Client: What surface does this 71-residue minibinder cover on the methyltransferase from Thermococcus chitonophagus?

The target sequence is: MARKLAQTVMIVEPVPSGNEAYLRFAELWRKAMTSIGRYEVYQLPEYWWRLAKEAGFNITLKKIIRWNSYVPSEVLMNMGEETVKEWKELGVHKEIIEEFKEFLKEKPKMKWSDIAVIVASRA

The starting binder is: MKKDIKLIIKGLKLIKEDIKNYKDKDAGDYEYAYDDEDDAKVYIYLNPPFFNKKMLIDEIELIIEDLEEEL

Computed backbone of the complex, before any changes:
């Protein structure tokens, strides 16, 4: 099936920046994934810019958007409980799980990751 | 002239309304494509952090507000 290629594309991706609490959260997550042999990292905005250019698009907008509110504590705690359960099932090292639990007990004022927004159009 | 930004804002508003009609859908990456009135195909890829439907809608509104400042 032949389809007409898009003329305009928008890509929204999380990036590895955020407030201090988020950076601690992200580092704990990285440690957990590394401990079970998984590599999961958010890409820098430049990665997405390069992919768009390689696909033949001219980038018309590059922005980093920051959240303007904190993750509600109840949401963070609930997500944390589900994460601990999953990490135990996956075999994440107990020390890392305990460090994550201690992070959550601090009730950090955490924002989600910054967001890269790229708009690109074919020339 | 900021035609691309207007097209993307239009698409984000359509996605926001579509998501409001989802039942019990948790967040995940979303792909959306539409042909506008000039038959230009617009593709929007959203890969938000994992969160619920309300947070996805809030993210879309945040992006729309930011893009409108470019007009």
């Amino acid at each position: 099936m032949a389809r007409k290629l898009a003329q305009t594309v928008m890509i929204v991706e999380p990036v590895p920046s955020g407030n201090e609490a988020y950076l601690r959260f992200a580092e704990l997550w990285r440690k957990a994934m590394t401990s079970i042999g998984r590599y999961e990292v958010y890409q820098l905005p430049e990665y997405w810019w390069r992919l768009a250019k390689e696909a033949g698009f001219n980038i018309t907008l590059k922005k980093i958007i920051r959240w303007n509110s904190y993750v509600p504590s109840e949401v963070l705690m609930n997500m944390g409980e589900e994460t601990v359960k999953e990490w135990k099932e996956l075999g994440v090292h107990k020390e890392i799980i305990e460090e994550f639990k201690e992070f959550l007990k601090e009730k950090p004022k955490m924002k989600w990751s910054d967001i890269a927004v790229i708009v690109a159009s074919r020339a | 002239m900021k035609k691309d930004i207007k097209l993307i804002i239009k698409g984000l508003k359509l996605i926001k309304e579509d998501i409001k009609n989802y039942k019990d859908k948790d967040a995940g990456d979303y792909e959306y494509a539409y042909d506008d009135e000039d038959d230009a195909k617009v593709y929007i890829y959203l890969n938000p952090p994992f969160f619920n439907k309300k947070m996805l809608i809030d993210e879309i509104e945040l992006i729309i507000e930011d893009l409108e400042e470019e007009l």

Consultant: It covers an exposed strand edge and the neighboring sheet face. The binder's second strand pairs with target Gln7 through Val12 by backbone hydrogen bonds. Its first helix lies over target Thr8, Met10 and Val119, while its second reaches Lys63, Ile65, Trp67 and Trp112. None of these binders has been made or assayed; structures and outcomes alike are computed.

Client: Let's compare each mutant with the best design so far, the template. I'm tempted to drop F51M. Would I miss a better binder?

Consultant: No, it is predicted to bind about the same. Binder Phe51, in a loop, has no consistent target partner. Methionine reaches target Trp67, but the binder shifts and its first helix trades some contacts for others, with no apparent net benefit. The template stays.

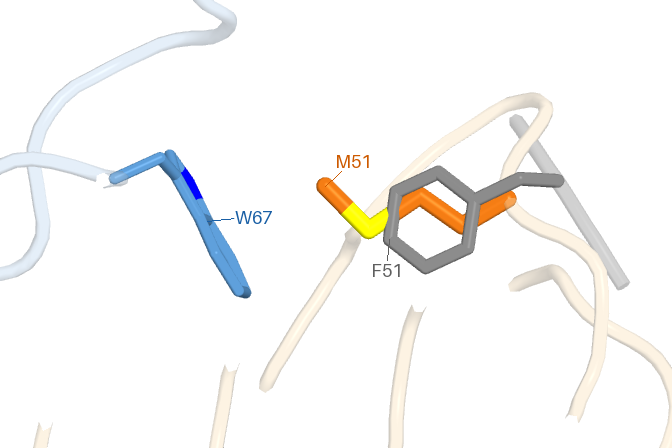
F51M beside target Trp67, with the old side chain gray, the new one orange and the target blue. Dashes in these pictures mark polar contacts in a single prediction; the description keeps to bonds found in a majority of the models.

Client: Evaluate Y43M: better binder, worse binder, or equivalent?

Consultant: Equivalent, by prediction. Both residues at this strand position form backbone hydrogen bonds with target Thr8 and Met10 and rest against Val9, so the pairing seems not to need the ring. Binder Phe51 also picks up target Trp112, but the template keeps Tyr43.

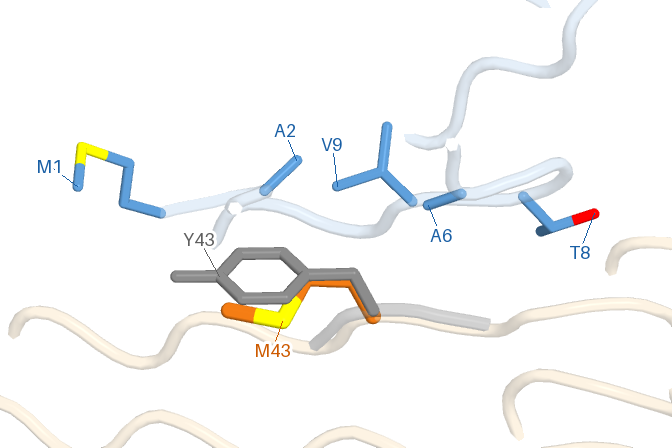
Y43M with target Ala6, Thr8 and Val9 among its neighbors.

Client: Is the L7I mutant a weaker or stronger partner for the target?

Consultant: Weaker, the prediction suggests. Binder Leu7, in the first helix, only grazes target Thr8. The mutant cannot be placed reliably, so its contacts offer no explanation. Isoleucine branches next to the backbone and may suit this helix less well. Leu7 stays.

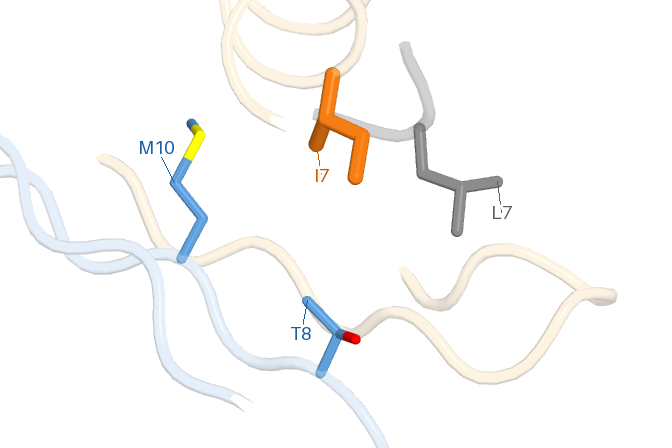
L7I near target Thr8 and Met10.

Client: Could you tell me whether D66L is likely to hurt the interaction?

Consultant: No, the modelled interaction stays about level. Binder Asp66, in the second helix, lies against target Lys63 and Ile65 and forms a salt bridge with that lysine. Leucine loses the bridge but keeps both neighbors, and binder Met1 gains target Thr60. Nonpolar packing may offset the lost charge pair. The template is unchanged.

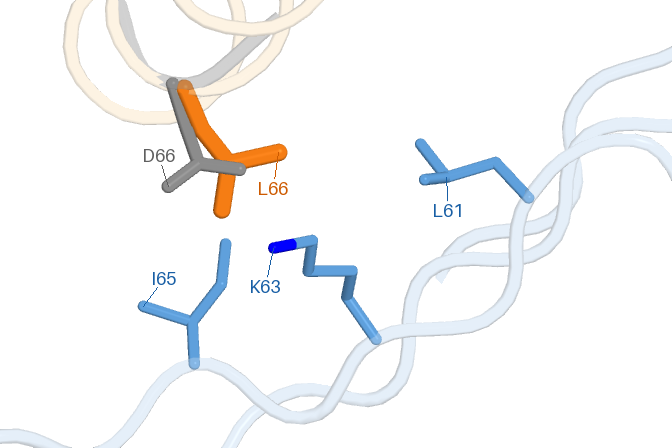
D66L alongside target Leu61, Lys63 and Ile65.

Client: Would dropping A40D from the panel mean missing a better binder?

Consultant: Yes, keep it; predicted binding improves. Binder Ala40, early in the pairing strand, makes no lasting target contact, whereas aspartate meets target Gln7. Binder Val42 also gains target Thr8, and binder Asp4 gains Thr60. A longer, polar side chain plausibly suits the glutamine and settles this end of the strand. This mutant becomes the template.

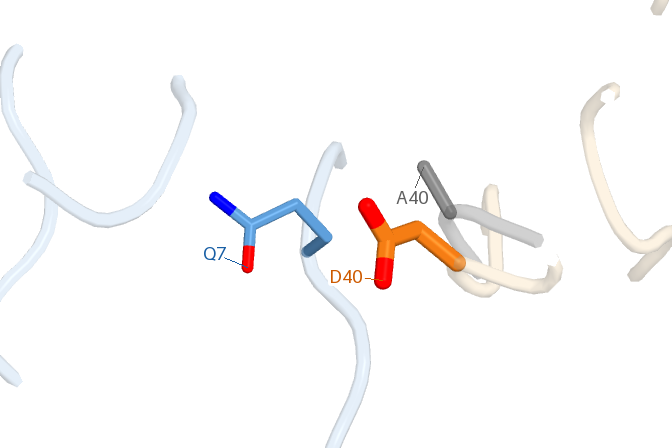
A40D next to target Gln7.

Client: How does I44L rate: better, worse, or equivalent?

Consultant: Far worse in predicted binding. Either residue touches target Met10 from the binder's strand, but with leucine, binder Asp4 loses its contacts with target Thr8 and Thr60 and its hydrogen bond to Ser121. Isoleucine's branching favors strands, and its shape may help seat the first helix. Ile44 remains.

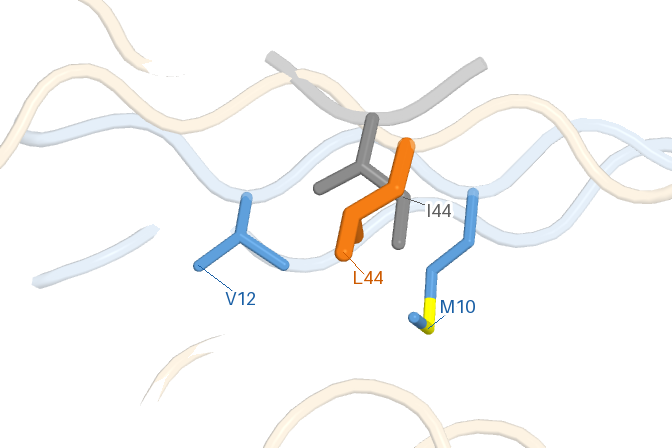
I44L with target Met10 and Val12.

Client: Does V42I make a weaker or stronger partner?

Consultant: Neither, as modelled. Binder Val42 sits against target Thr8 from the pairing strand, while isoleucine, though larger, only brushes it. Contacts with target Thr60 and Leu61 slip, and binder Lys41 approaches the similarly charged target Arg3, yet these changes seem to cost little. We keep Val42.

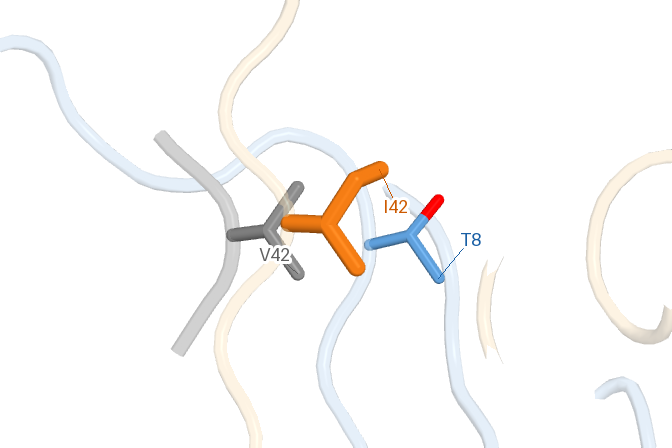
V42I beside target Thr8.

Client: Is N47D likely to harm the interaction?

Consultant: No, it is expected to stay much the same. Binder Asn47 shares a backbone hydrogen bond with target Val12, lies against Glu13 and Pro14, and hydrogen bonds to Glu13. Aspartate replaces that last bond with two neighboring negative charges. The strand pairing and packing survive, which may explain the tolerance. Asn47 stays.

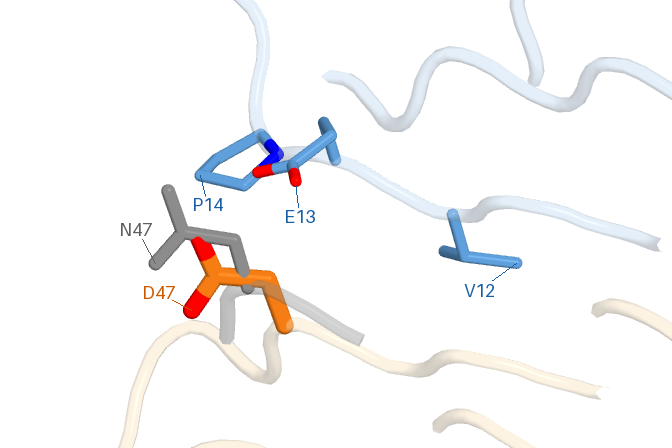
N47D by target Val12, Glu13 and Pro14.

Client: I'm inclined to leave out M55Q. Would I lose a better binder?

Consultant: No, its computed binding is similar. Binder Met55, in the second helix, leans on target Trp112, and so does glutamine. Their comparable lengths probably let either reach the ring despite the difference in polarity. The template retains methionine.

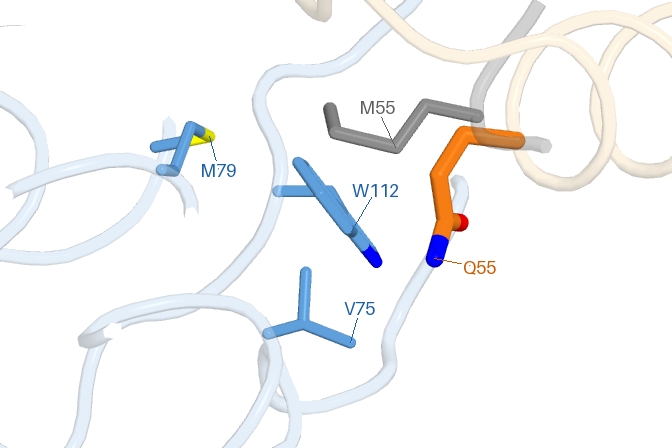
M55Q with target Val75, Met79 and Trp112.

Client: Evaluate L12H: better, worse, or equivalent?

Consultant: A much worse binder, by prediction. Binder Leu12 extends from the first helix onto target Met10. With histidine there is no trustworthy arrangement of the complex, so I can only infer that a polar ring fits poorly in this greasy spot. Leu12 is kept.

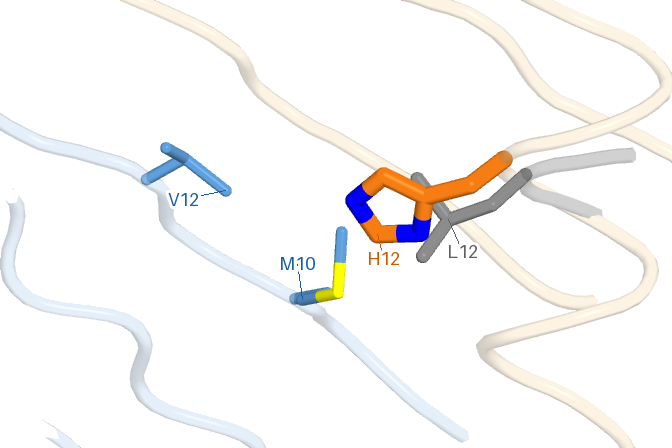
L12H near target Met10 and Val12.

Client: Is the L67V mutant a stronger partner or a weaker one?

Consultant: Apparently neither, in the predictions. Binder Leu67, in the second helix, skims target Met10 and Leu61. Valine makes firmer contact with Leu61, while binder Asp4 loses its packing against target Thr60. That looks like an even trade, and the template stands.

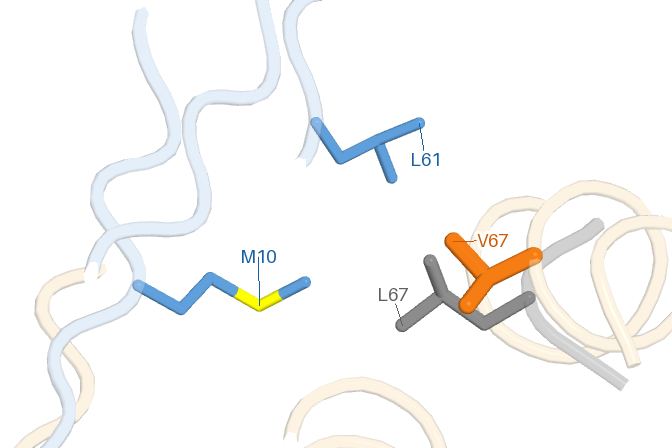
L67V with target Met10 and Leu61.

Client: Could you say whether F51M hurts the interaction now that the template carries A40D?

Consultant: No, predicted binding again holds steady. Here binder Phe51 lightly touches target Trp29, and methionine settles against both Trp29 and Met79 on the target's helices. The added contact brings no clear advantage, so the substitution is not adopted.

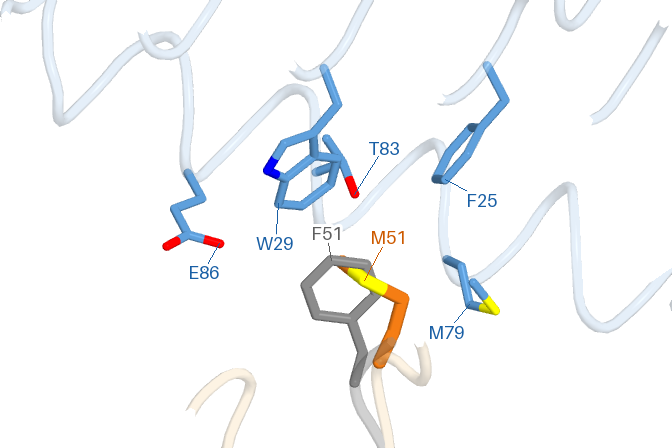
F51M among target Phe25, Trp29, Met79 and Thr83.

Client: If I drop D4S, am I passing over a better binder?

Consultant: No, it is expected to bind about equally. Binder Asp4, in the first helix, contacts target Thr8 and Thr60 and hydrogen bonds to Thr60 and Ser121. The shorter serine keeps only the Thr60 bond. That suggests the lost Asp4 contacts in I44L are more a symptom than the cause. Asp4 stays.

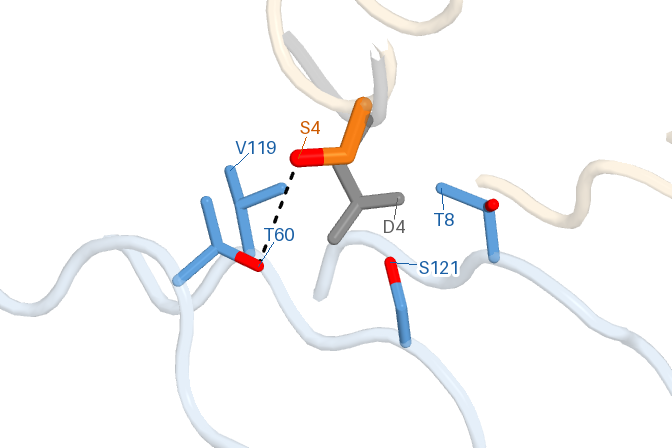
D4S with target Thr8, Thr60, Val119 and Ser121.

Client: What is your assessment of K54L: better, worse, or equivalent?

Consultant: Better, as computed. Neither lysine nor leucine makes a persistent target contact from this second-helix position, though binder Asp58, a turn away, now meets target Trp67. The effect looks indirect: leucine may steady the helix or its packing within the binder. K54L joins A40D in the template.

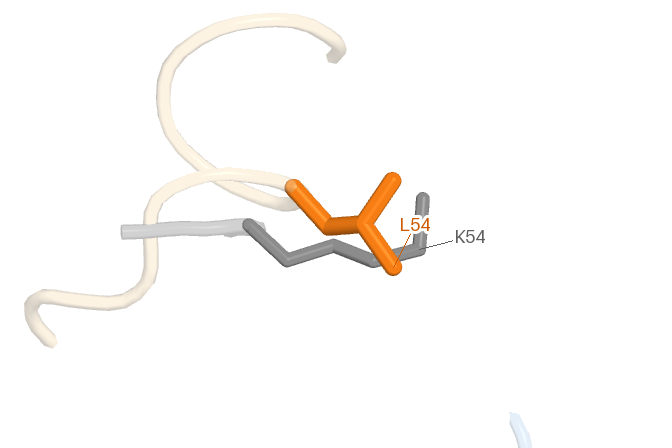
K54L on the binder, with no target residue near enough to draw.

Client: Is K41Q a weaker or stronger partner for the target?

Consultant: Neither, according to the model. Glutamine removes the close approach between binder Lys41 and the positive target Arg3, while preserving contact with Ala6 and backbone bonds to Gln7 and Thr8. The backbone seems to matter more than the charge at this strand position. Lys41 remains.

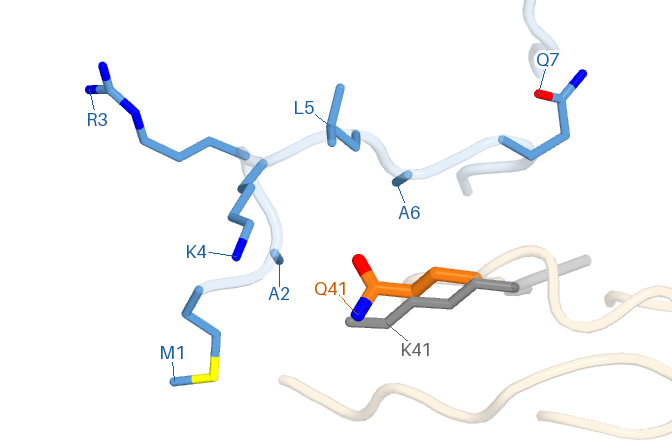
K41Q beside the target stretch from Met1 to Gln7.

Client: Would you expect D58M to hurt the interaction?

Consultant: No, it is actually predicted to help. Both residues touch target Trp67 from the second helix, but flexible, nonpolar methionine probably suits the broad ring better than a carboxylate does. Binder Met55 also gains target Val71 and Val75, although binder Tyr45 loses target Ile11. D58M enters the template.

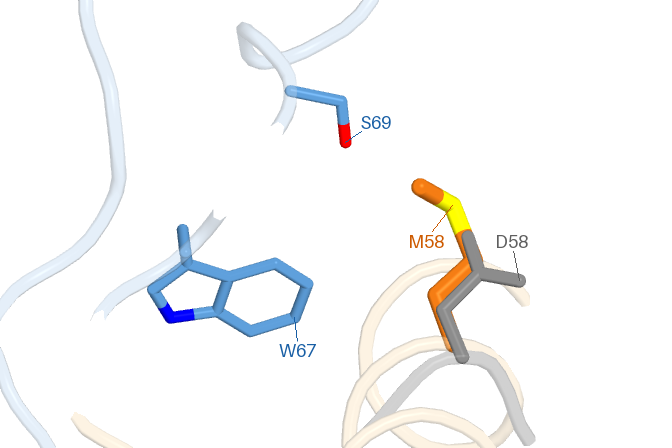
D58M next to target Trp67 and Ser69.

Client: I'm tempted to skip L62K. Would that cost me a better binder?

Consultant: No, drop it; predicted binding declines. Binder Leu62, in the second helix, rests on target Ile65 and Trp67. Lysine reaches both, but its charge is probably unwelcome on this nonpolar patch. Despite new contacts elsewhere, including a hydrogen bond to target Asn78, binder Asp4 loses packing against target Thr8 and Thr60, and binder Asn47 against Pro14.

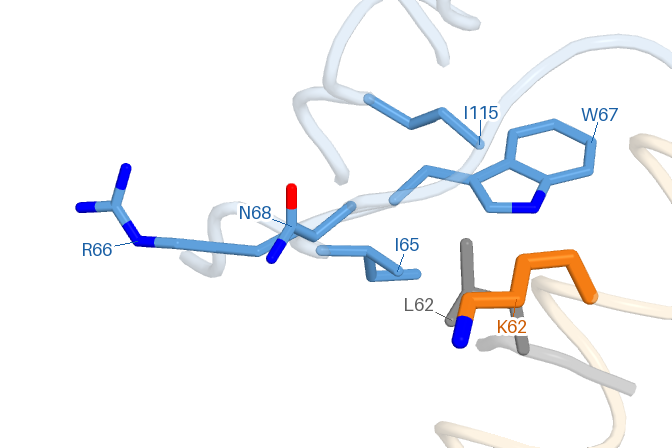
L62K with target Ile65, Trp67 and Ile115 among its neighbors.

Client: Evaluate I63L: better binder, worse, or equivalent?

Consultant: Worse, by prediction. Both side chains reach target Val12 from the second helix, so that contact does not explain it. Elsewhere, binder Pro49, Phe50 and Met55 lose target Trp112, Met79 and Trp67 respectively, while contacts with target Ile11 and Tyr22 appear. The altered branching may reposition the helix and loop. Ile63 stays.

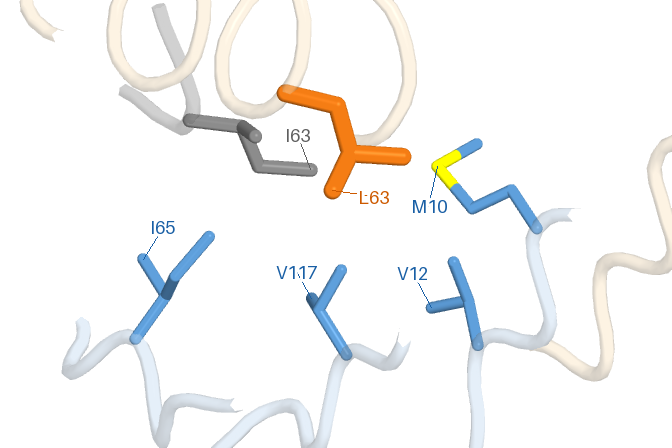
I63L near target Met10, Val12, Ile65 and Val117.

Client: Which design comes out best overall?

Consultant: The template carrying A40D, K54L and D58M. It is predicted to bind far better than the starting design, and its interface is modelled with confidence.

Its sequence is: MKKDIKLIIKGLKLIKEDIKNYKDKDAGDYEYAYDDEDDDKVYIYLNPPFFNKLMLIMEIELIIEDLEEEL

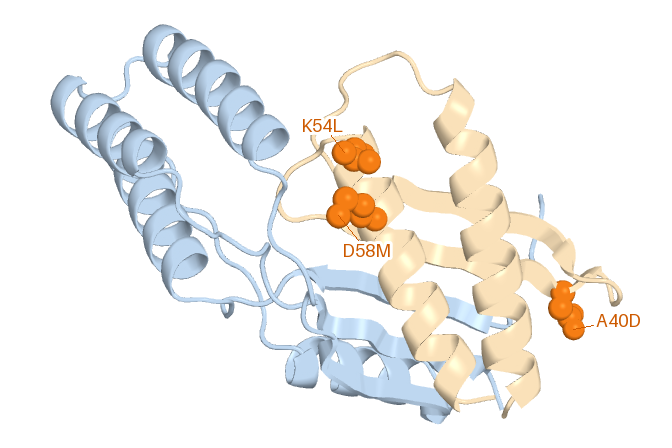
The final complex, with the target pale blue, the binder pale orange, and the A40D, K54L and D58M side chains as orange spheres.

Client: So what does this target want from a binder?

Consultant: The predictions favor a strand paired along the target's edge through the backbones of binder residues 41, 43, 45 and 47. The substitutions at 41, 43 and 47 are tolerated, and aspartate does better than alanine at 40, beside target Gln7.

They also favor nonpolar cover for target Met10 and Val12, supplied by binder Ile8, Leu12, Ile44, Leu46 and Ile63. A second patch, around target Ile65, Trp67 and Trp112, takes binder Pro49, Phe50, Met55, Met58 and Leu62, with Leu54 apparently helping indirectly. At the rim, binder positions 4 and 66 can give up a hydrogen bond or salt bridge at little predicted cost.

The predictions argue against a polar ring at binder position 12 or a positive charge at 62, and against treating leucine and isoleucine as interchangeable. That swap lowers predicted binding at 7 and 63, and sharply at 44, so side-chain shape appears to matter even when size and greasiness stay the same.